# Shaping a minibinder for a Ruoffia phosphotransferase

An arginine stood near the end of a target helix, offering a positive tip for salt bridges and a long stem for nonpolar contact. Around it lay lysines, leucines and a glycine-rich loop. This was our site on phosphoenolpyruvate–glycerone phosphotransferase from Ruoffia, whose sequence here may be a single domain.

The target: MELEVVLKWMELFNEKVQAEKVKLTELDTPIGDADHGNNMSRGMKAVMEGLETDQPETAADALKVVAKNLLSKVGGSAGPLYGSAILALAKGVQNEADLAESMNDGLESIKKRGKSTEGEKTMIDTWSPVVKALKEGTLTSKVIQDAVENTKDMKATKGRASYVGERSIGHIDPGAYSSGLLFEAFIEAGGIE

The starting 63-residue minibinder: SEEEALRELYNIFKVIIYWLRGEDGYVDEDDEENAEEILLELAELFGVDVDELRRRMEEYLNQ

This is the structural model for those sequences.
Amino acid sequence: MELEVVLKWMELFNEKVQAEKVKLTELDTPIGDADHGNNMSRGMKAVMEGLETDQPETAADALKVVAKNLLSKVGGSAGPLYGSAILALAKGVQNEADLAESMNDGLESIKKRGKSTEGEKTMIDTWSPVVKALKEGTLTSKVIQDAVENTKDMKATKGRASYVGERSIGHIDPGAYSSGLLFEAFIEAGGIE
Amino acid sequence: SEEEALRELYNIFKVIIYWLRGEDGYVDEDDEENAEEILLELAELFGVDVDELRRRMEEYLNQ
């Protein structure tokens, strides 16, 4: 993965997060604490500022800057999850690993840190179908959109959403939605080309 | 510098713990371990002294 792709990816992801900040907060209101939009907006502003300040010269170094700013600025439980996933990707890129394998390591980091798996109504439910499609060479915007939509009918069993139980059903998971924005930006940046 | 990088990573760790503690006034021991492990992985990747970072983080957690 090239530096230019990582920089474009983060630029596009930031644009999507800022544009959909209100939507992310609306999704987080019925099953969370109504702060996911603000958290992601703050985190991505810090990422863009960090990339400009640090001026990384390699894709791996850029992803390290991204991970460190997500860890420090997103807040809540989303910060460690997003940050550790990008850190796993940075490690894969530095070691010249396969892209699908590196994204799978990101997914496995989220599972480990969140103590969760597929079907529990989390960002994993976007990442898992995306990683599968990357391995198969079949990733499209529709794969991403379907994964995000599929969280609507799941019952939350992890995180803050689990406290509302069956009331979580019928609402798209905000972490799955923001991960959808991440992977849409990835495709648009040329990440699978 | 290496000391500046070490201090930055230690400060990130403290910020993560601060956010986790502030939400409900309680931080799961597993969340503290997760934060520690993430920062040790970051230290390895940045070439920062892993043992010294571990020492600082554990000192902070024992306050």
């Amino acid at each position: 993965m090239e530096l230019e792709v990582v920089l474009k990816w983060m630029e596009l992801f930031n644009e999507k997060v800022q544009a959909e900040k209100v939507k992310l907060t609306e999704l987080d209101t019925p099953i969370g604490d109504a702060d996911h939009g603000n958290n992601m907006s703050r985190g991505m502003k810090a990422v863009m500022e960090g990339l400009e300040t640090d001026q990384p010269e390699t894709a791996a170094d850029a992803l390290k800057v991204v991970a460190k700013n997500l860890l420090s600025k997103v807040g809540g439980s989303a910060g460690p999850l997003y940050g550790s996933a990008i850190l796993a990707l940075a490690k894969g890129v530095q070691n010249e690993a396969d892209l699908a394998e590196s994204m799978n390591d990101g997914l496995e980091s989220i599972k480990k840190r969140g103590k969760s798996t597929e079907g529990e109504k989390t960002m994993i439910d976007t990442w898992s179908p995306v990683v599968k499609a990357l391995k198969e060479g079949t990733l499209t915007s529709k794969v991403i959109q379907d994964a995000v939509e599929n969280t609507k009918d799941m019952k939350a069993t992890k995180g803050r959403a689990s406290y509302v139980g069956e009331r979580s059903i019928g609402h798209i998971d905000p972490g799955a939605y923001s991960s959808g924005l991440l992977f849409e930006a990835f495709i648009e940046a040329g990440g699978i080309e | 510098s290496e000391e500046e990088a070490l201090r930055e990573l230690y400060n990130i760790f403290k910020v993560i713990i601060y956010w986790l503690r502030g939400e409900d006034g309680y931080v799961d021991e597993d969340d503290e371990e997760n934060a520690e492990e993430i920062l040790l992985e970051l230290a390895e990747l940045f070439g920062v002294d892993v043992d010294e970072l571990r020492r600082r983080m554990e000192e902070y957690l024992n306050q």

Every structure and effect described here was a model's prediction, untested at the bench.

That arginine was the target's Arg113. The binder's second helix met it through Asn34, Glu37, Ile38 and Glu41, while the first laid Ile12 and Ile16 against target Leu71. Each new design added mutations to the best binder so far, the working design.

## p.Glu41Tyr

The first design, p.Glu41Tyr, ranked far lower than the start and was discarded. Binder Glu41 had formed a salt bridge with target Arg113; with tyrosine there, the binder could not be placed reliably. The ring may have been too bulky, though the lost charge could also have mattered.

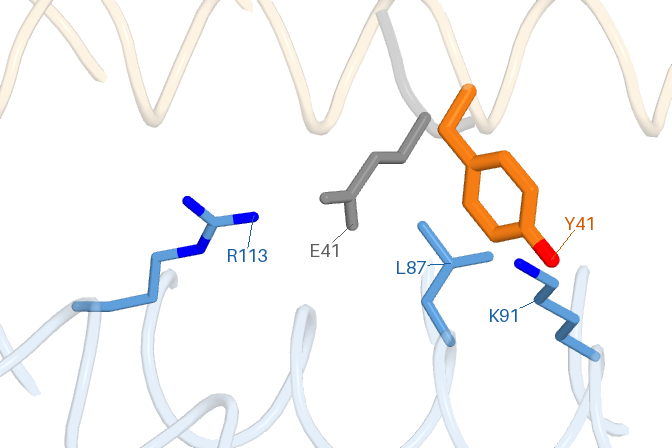
Binder p.Glu41Tyr with target Leu87, Lys91 and Arg113, showing the old side chain in gray, the new in orange and the target's residues in blue. In every panel, a dashed line is a polar contact in that particular model; the discussion ignores those that don't recur across predictions.

## p.Ile16Ala, p.Glu37Arg and p.Leu45Ile

Together, p.Ile16Ala, p.Glu37Arg and p.Leu45Ile were computed to be strongly unfavorable, so the start remained the working design. Binder Ile16 had touched target Leu71, Glu37 had paired with target Lys112 and Arg113, and Leu45 had rested against target Lys64, Leu87 and Lys91. No dependable complex emerged. Reversing a charge beside two positive residues was a plausible cause, but so was shrinking or reshaping the nonpolar contacts.

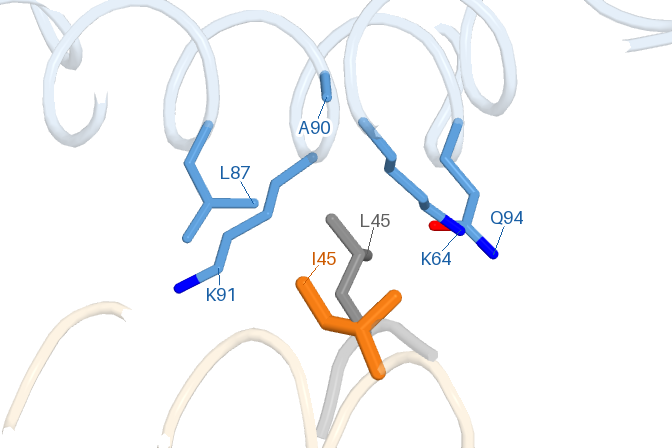
Binder p.Leu45Ile with target Lys64, Leu87, Ala90, Lys91 and Gln94.

## p.Trp19Glu

With p.Trp19Glu, the binder ranked higher and became the working design. The tryptophan had leaned on target Arg42 and Gly75; glutamate kept only the Gly75 contact. A flexible polar side chain perhaps suited the exposed backbone of this glycine loop better than a large ring, although no new contact explained the gain.

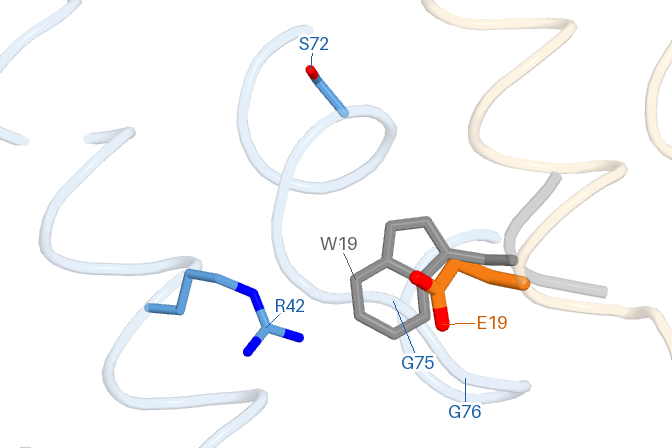
Binder p.Trp19Glu with target Arg42, Ser72, Gly75 and Gly76.

## p.Asp24Asn, p.Asp30Glu and p.Glu59Ala

The combination of p.Asp24Asn, p.Asp30Glu and p.Glu59Ala was computed to be favorable and was carried forward. Binder position 30 kept its salt bridge to target Lys115, while positions 24 and 59 made no lasting target contact before or after.

Elsewhere, binder Asp31 gained a salt bridge to Lys115, the Glu23 backbone hydrogen-bonded to target Arg160, and Ile16 replaced Ile38 against target Pro80. The benefit may have been indirect, and no single mutation could claim it.

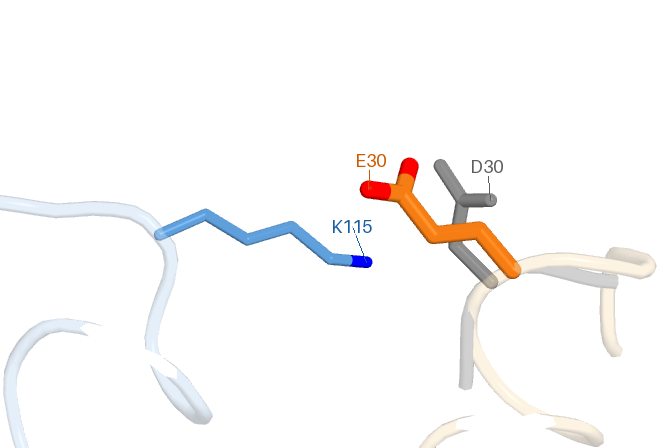
Binder p.Asp30Glu with target Lys115.

## p.Ile16Leu, p.Glu23Met, p.Leu40Glu and p.Glu41Thr

Next came p.Ile16Leu, p.Glu23Met, p.Leu40Glu and p.Glu41Thr, which ranked far higher and gave us a new working design.

Binder Glu23 had sat near target Asp33, one negative charge beside another. Methionine gave up the backbone bond to target Arg160 and settled against target Ser77 and Leu81, plausibly trading repulsion for nonpolar contact. Binder Leu16 still touched target Leu71 and Pro80, and position 40 stayed clear of the interface. At binder position 41, threonine exchanged the Arg113 salt bridge for contact with target Lys64 and Lys91, so that bridge was dispensable in this setting.

The whole binder also shifted. Its Glu19 reached target Gly76 and Pro80, and its Leu20 met Arg113, while its Glu30 let go of Lys115 and its Glu8 lost snug contact with target Lys68. The credit belonged to the mutations as a group.

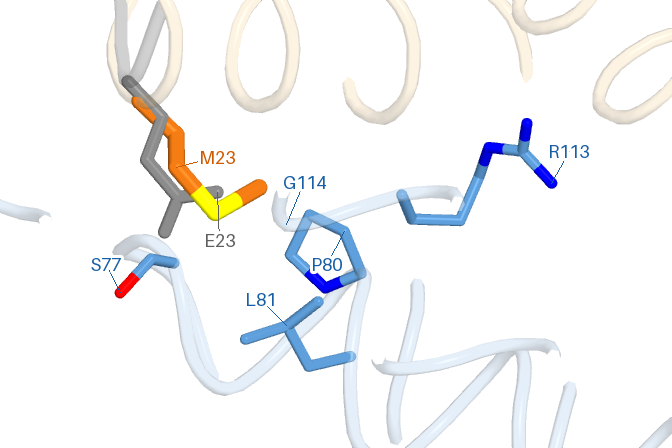
Binder p.Glu23Met with target Ser77, Pro80, Leu81, Arg113 and Gly114, the old binder superimposed on the new pose.

## p.Asn11Glu, p.Val15Ala and p.Tyr18Ala

A design carrying p.Asn11Glu, p.Val15Ala and p.Tyr18Ala ranked much lower and was dropped. Of these binder residues, only Val15 had even grazed the target, at Leu71, and none of the replacements held a contact. Yet the binder moved, separating its Glu19 from target Pro80, Leu20 from target Arg113 and Met23 from target Leu81. Residues at the margin may have helped position the first helix.

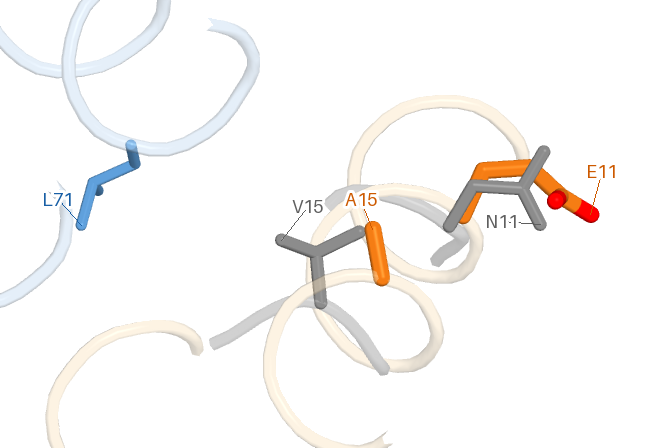
Binder p.Val15Ala and p.Asn11Glu with target Leu71.

## p.Gly22Arg

On its own, p.Gly22Arg was computed to be highly unfavorable and was not kept. Binder Gly22 had made no sustained contact, whereas arginine brought a positive charge near target Arg160, suggesting repulsion. Binder Glu37 also switched from target Lys91 to Lys112, while binder Tyr26 left target Lys115 and Asp31 lost its bridge to target Arg113.

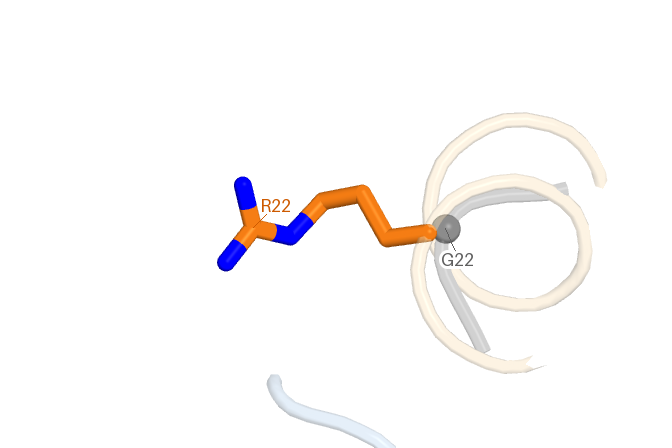
Binder p.Gly22Arg, with no target residue near enough to be drawn.

## p.Leu6Asp, p.Gly22Arg and p.Val48Ala

Combining p.Leu6Asp, p.Gly22Arg and p.Val48Ala produced a design that ranked far below the working design, which stayed in place. Binder positions 6 and 48 lay off the interface throughout. Binder Arg22 again approached target Arg160, and the same Tyr26 and Asp31 contacts vanished. The arginine probably sufficed to explain the drop, though the other mutations might have weakened the binder's fold.

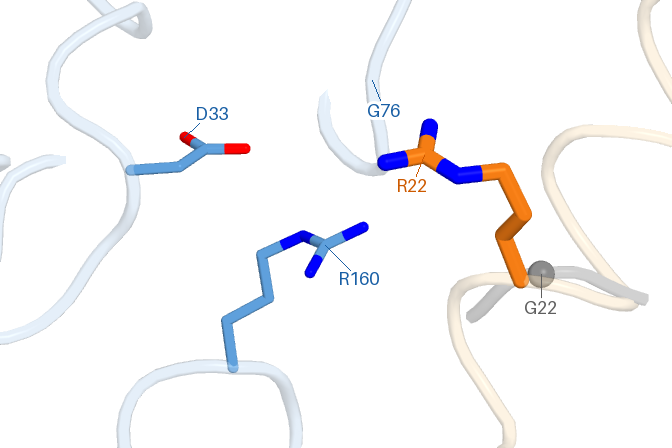
Binder p.Gly22Arg with target Asp33, Gly76 and Arg160.

## p.Asn24Gln, p.Tyr26Phe and p.Asn34Lys

The set p.Asn24Gln, p.Tyr26Phe and p.Asn34Lys ranked far lower too, and was set aside. In the working design, binder Asn24 had hydrogen-bonded to the backbone of target Arg113, Asn34 had also bonded to that arginine, and Tyr26 had lain against target Lys115. The new placement was too uncertain to read. Lysine may have repelled Arg113, or the longer glutamine may have overshot its partner.

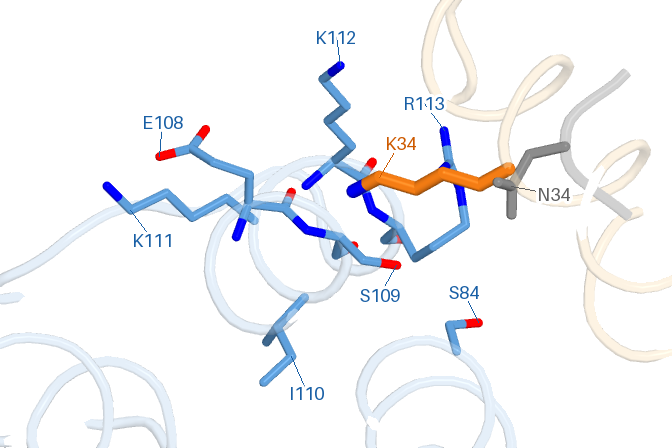
Binder p.Asn34Lys, superimposed on the earlier design's pose, with target Ser84, Lys112 and Arg113 among the residues drawn.

## p.Glu19Asp, p.Glu30Lys, p.Glu37Gln and p.Phe46Leu

Introducing p.Glu19Asp, p.Glu30Lys, p.Glu37Gln and p.Phe46Leu was computed to be very unfavorable, and none was retained. Binder Glu19 had hydrogen-bonded to the backbone of target Gly76, a reach that aspartate might not match. Binder Glu37 had paired with target Lys91, Glu30 had brushed target Lys112 and Arg113, and Phe46 had covered target Asp54 and Lys68. Losing negative charge against this lysine-rich surface probably hurt, but without a credible complex the causes stayed unresolved.

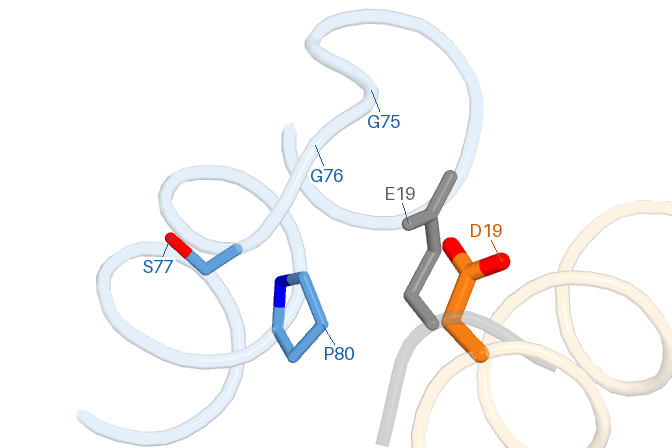
Binder p.Glu19Asp, superimposed on the earlier design's pose, with target Gly75, Gly76, Ser77 and Pro80.

## p.Glu8Arg, p.Leu16Met and p.Glu19Asp

For p.Glu8Arg, p.Leu16Met and p.Glu19Asp, the result ranked much lower, leaving the working design unchanged. Binder Glu8 had formed a salt bridge with target Lys68, which arginine would be expected to repel. Binder Leu16 had fitted against target Leu71 and Pro80, and position 19 was again shortened. No clear docking arrangement remained, and aspartate was never tried alone.

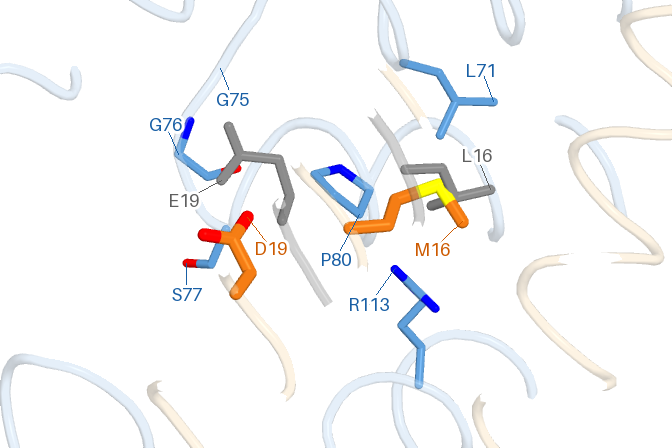
Binder p.Glu19Asp and p.Leu16Met with target Leu71, Gly75, Gly76, Ser77, Pro80 and Arg113.

## p.Tyr26Lys, p.Glu30Asp, p.Ile38Leu and p.Leu42Arg

The design with p.Tyr26Lys, p.Glu30Asp, p.Ile38Leu and p.Leu42Arg was computed to be strongly unfavorable and went no further. Binder Tyr26 had touched target Lys115, and Leu42 had nestled against target Lys64 and Lys68, so both new positive charges risked repulsion. The changes at peripheral Glu30 and at Ile38, which had met target Ser84 and Leu87, were chemically milder. With the binder's position uncertain, this reading remained an inference.

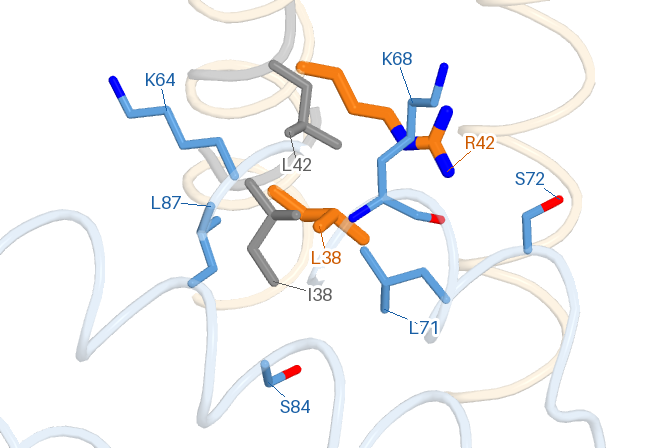
Binder p.Leu42Arg and p.Ile38Leu, superimposed on the earlier design's pose, with target Lys64, Lys68, Leu71, Ser72, Ser84 and Leu87.

## p.Glu8Phe, p.Leu20Pro and p.Glu30Lys

With p.Glu8Phe, p.Leu20Pro and p.Glu30Lys, the binder ranked far lower, and we kept the working design. The model offered no trustworthy complex. Phenylalanine could not replace the salt bridge to target Lys68, and lysine added positive charge near target Lys112 and Arg113. Proline, lacking a backbone NH, may have bent the helix where binder Leu20 had contacted target Pro80 and Arg113.

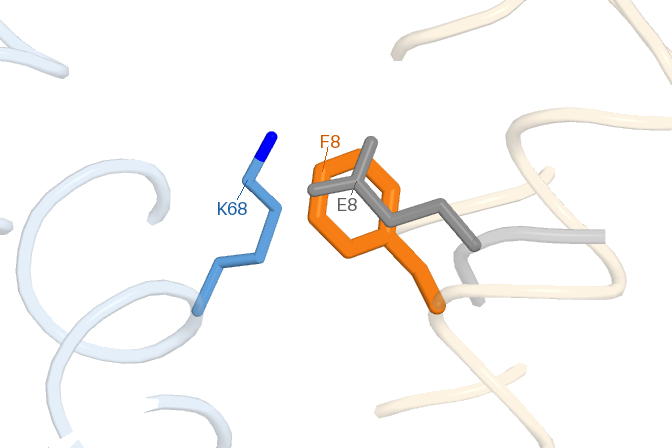
Binder p.Glu8Phe, superimposed on the earlier design's pose, with target Lys68.

## p.Asn34Gln, p.Ile38Tyr and p.Leu45Glu

Taken together, p.Asn34Gln, p.Ile38Tyr and p.Leu45Glu ranked much lower and were left behind, with the binding geometry unresolved. Glutamine may have disturbed binder Asn34's hydrogen bond to target Arg113, and tyrosine may have crowded target Ser84 and Leu87. Binder Leu45 had rested against target Asp61 and Lys64, so glutamate there could have met a like charge as well as an opposite one.

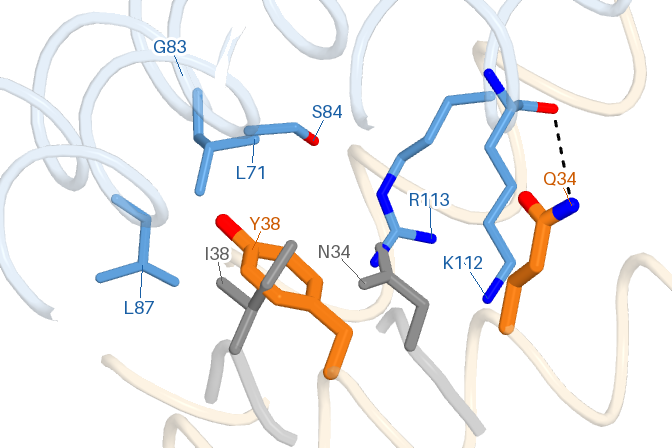
Binder p.Ile38Tyr and p.Asn34Gln with target Leu71, Gly83, Ser84, Leu87, Lys112 and Arg113.

## p.Phe46Arg

The single mutation p.Phe46Arg was computed to be highly unfavorable and was not adopted. Binder Phe46 had lain against target Asp54 and Lys68. Arginine might have paired with the aspartate, yet the binder found no convincing placement. Losing the ring's nonpolar surface, or adding charge beside Lys68, apparently mattered more.

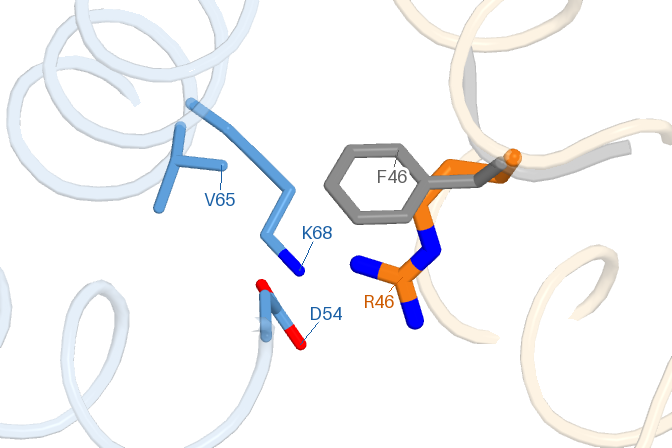
Binder p.Phe46Arg, superimposed on the earlier design's pose, with target Asp54, Val65 and Lys68.

## What this target wanted

The best design overall was the fifth, which ranked far higher than the start and had a confidently predicted interface. It carried p.Ile16Leu, p.Trp19Glu, p.Glu23Met, p.Asp24Asn, p.Asp30Glu, p.Leu40Glu, p.Glu41Thr and p.Glu59Ala.

Its sequence: SEEEALRELYNIFKVLIYELRGMNGYVDEEDEENAEEILETLAELFGVDVDELRRRMEAYLNQ

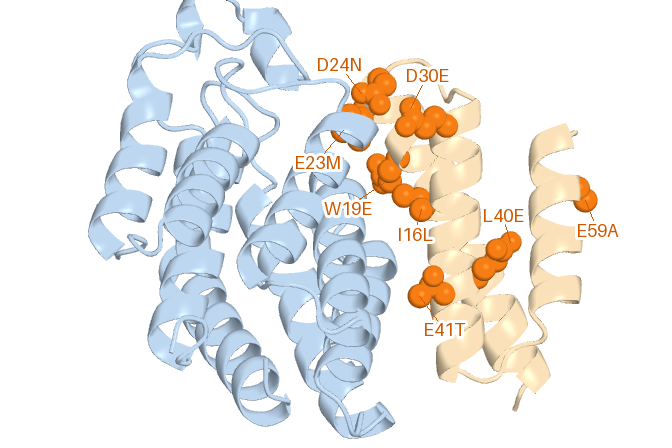
The final complex, with the target in pale blue, the binder in pale orange and side chains that differ from the start as orange spheres.

The predictions favored a nonpolar center, with binder Ile12, Leu16, Leu20, Met23 and Ile38 covering target Leu71, Pro80, Leu81 and Leu87. Compact Thr41 and nonpolar Leu42, Leu45 and Phe46 extended this surface along the target's lysines.

Around that center, they favored acidic binder residues: Glu8 for target Lys68, Glu37 for target Lys91, and Asp28 and Asp31 for target Lys115. Binder Asn24 and Asn34 supplied hydrogen bonds to target Arg113, and Glu19 supplied one to the glycine loop.

The clearest things to avoid were arginine at binder positions 22 and 46, and tyrosine at 41 in the starting design. Combined mutations argued more tentatively against trimming or breaking the first helix, and against adding positive charge opposite the target's lysines and arginines.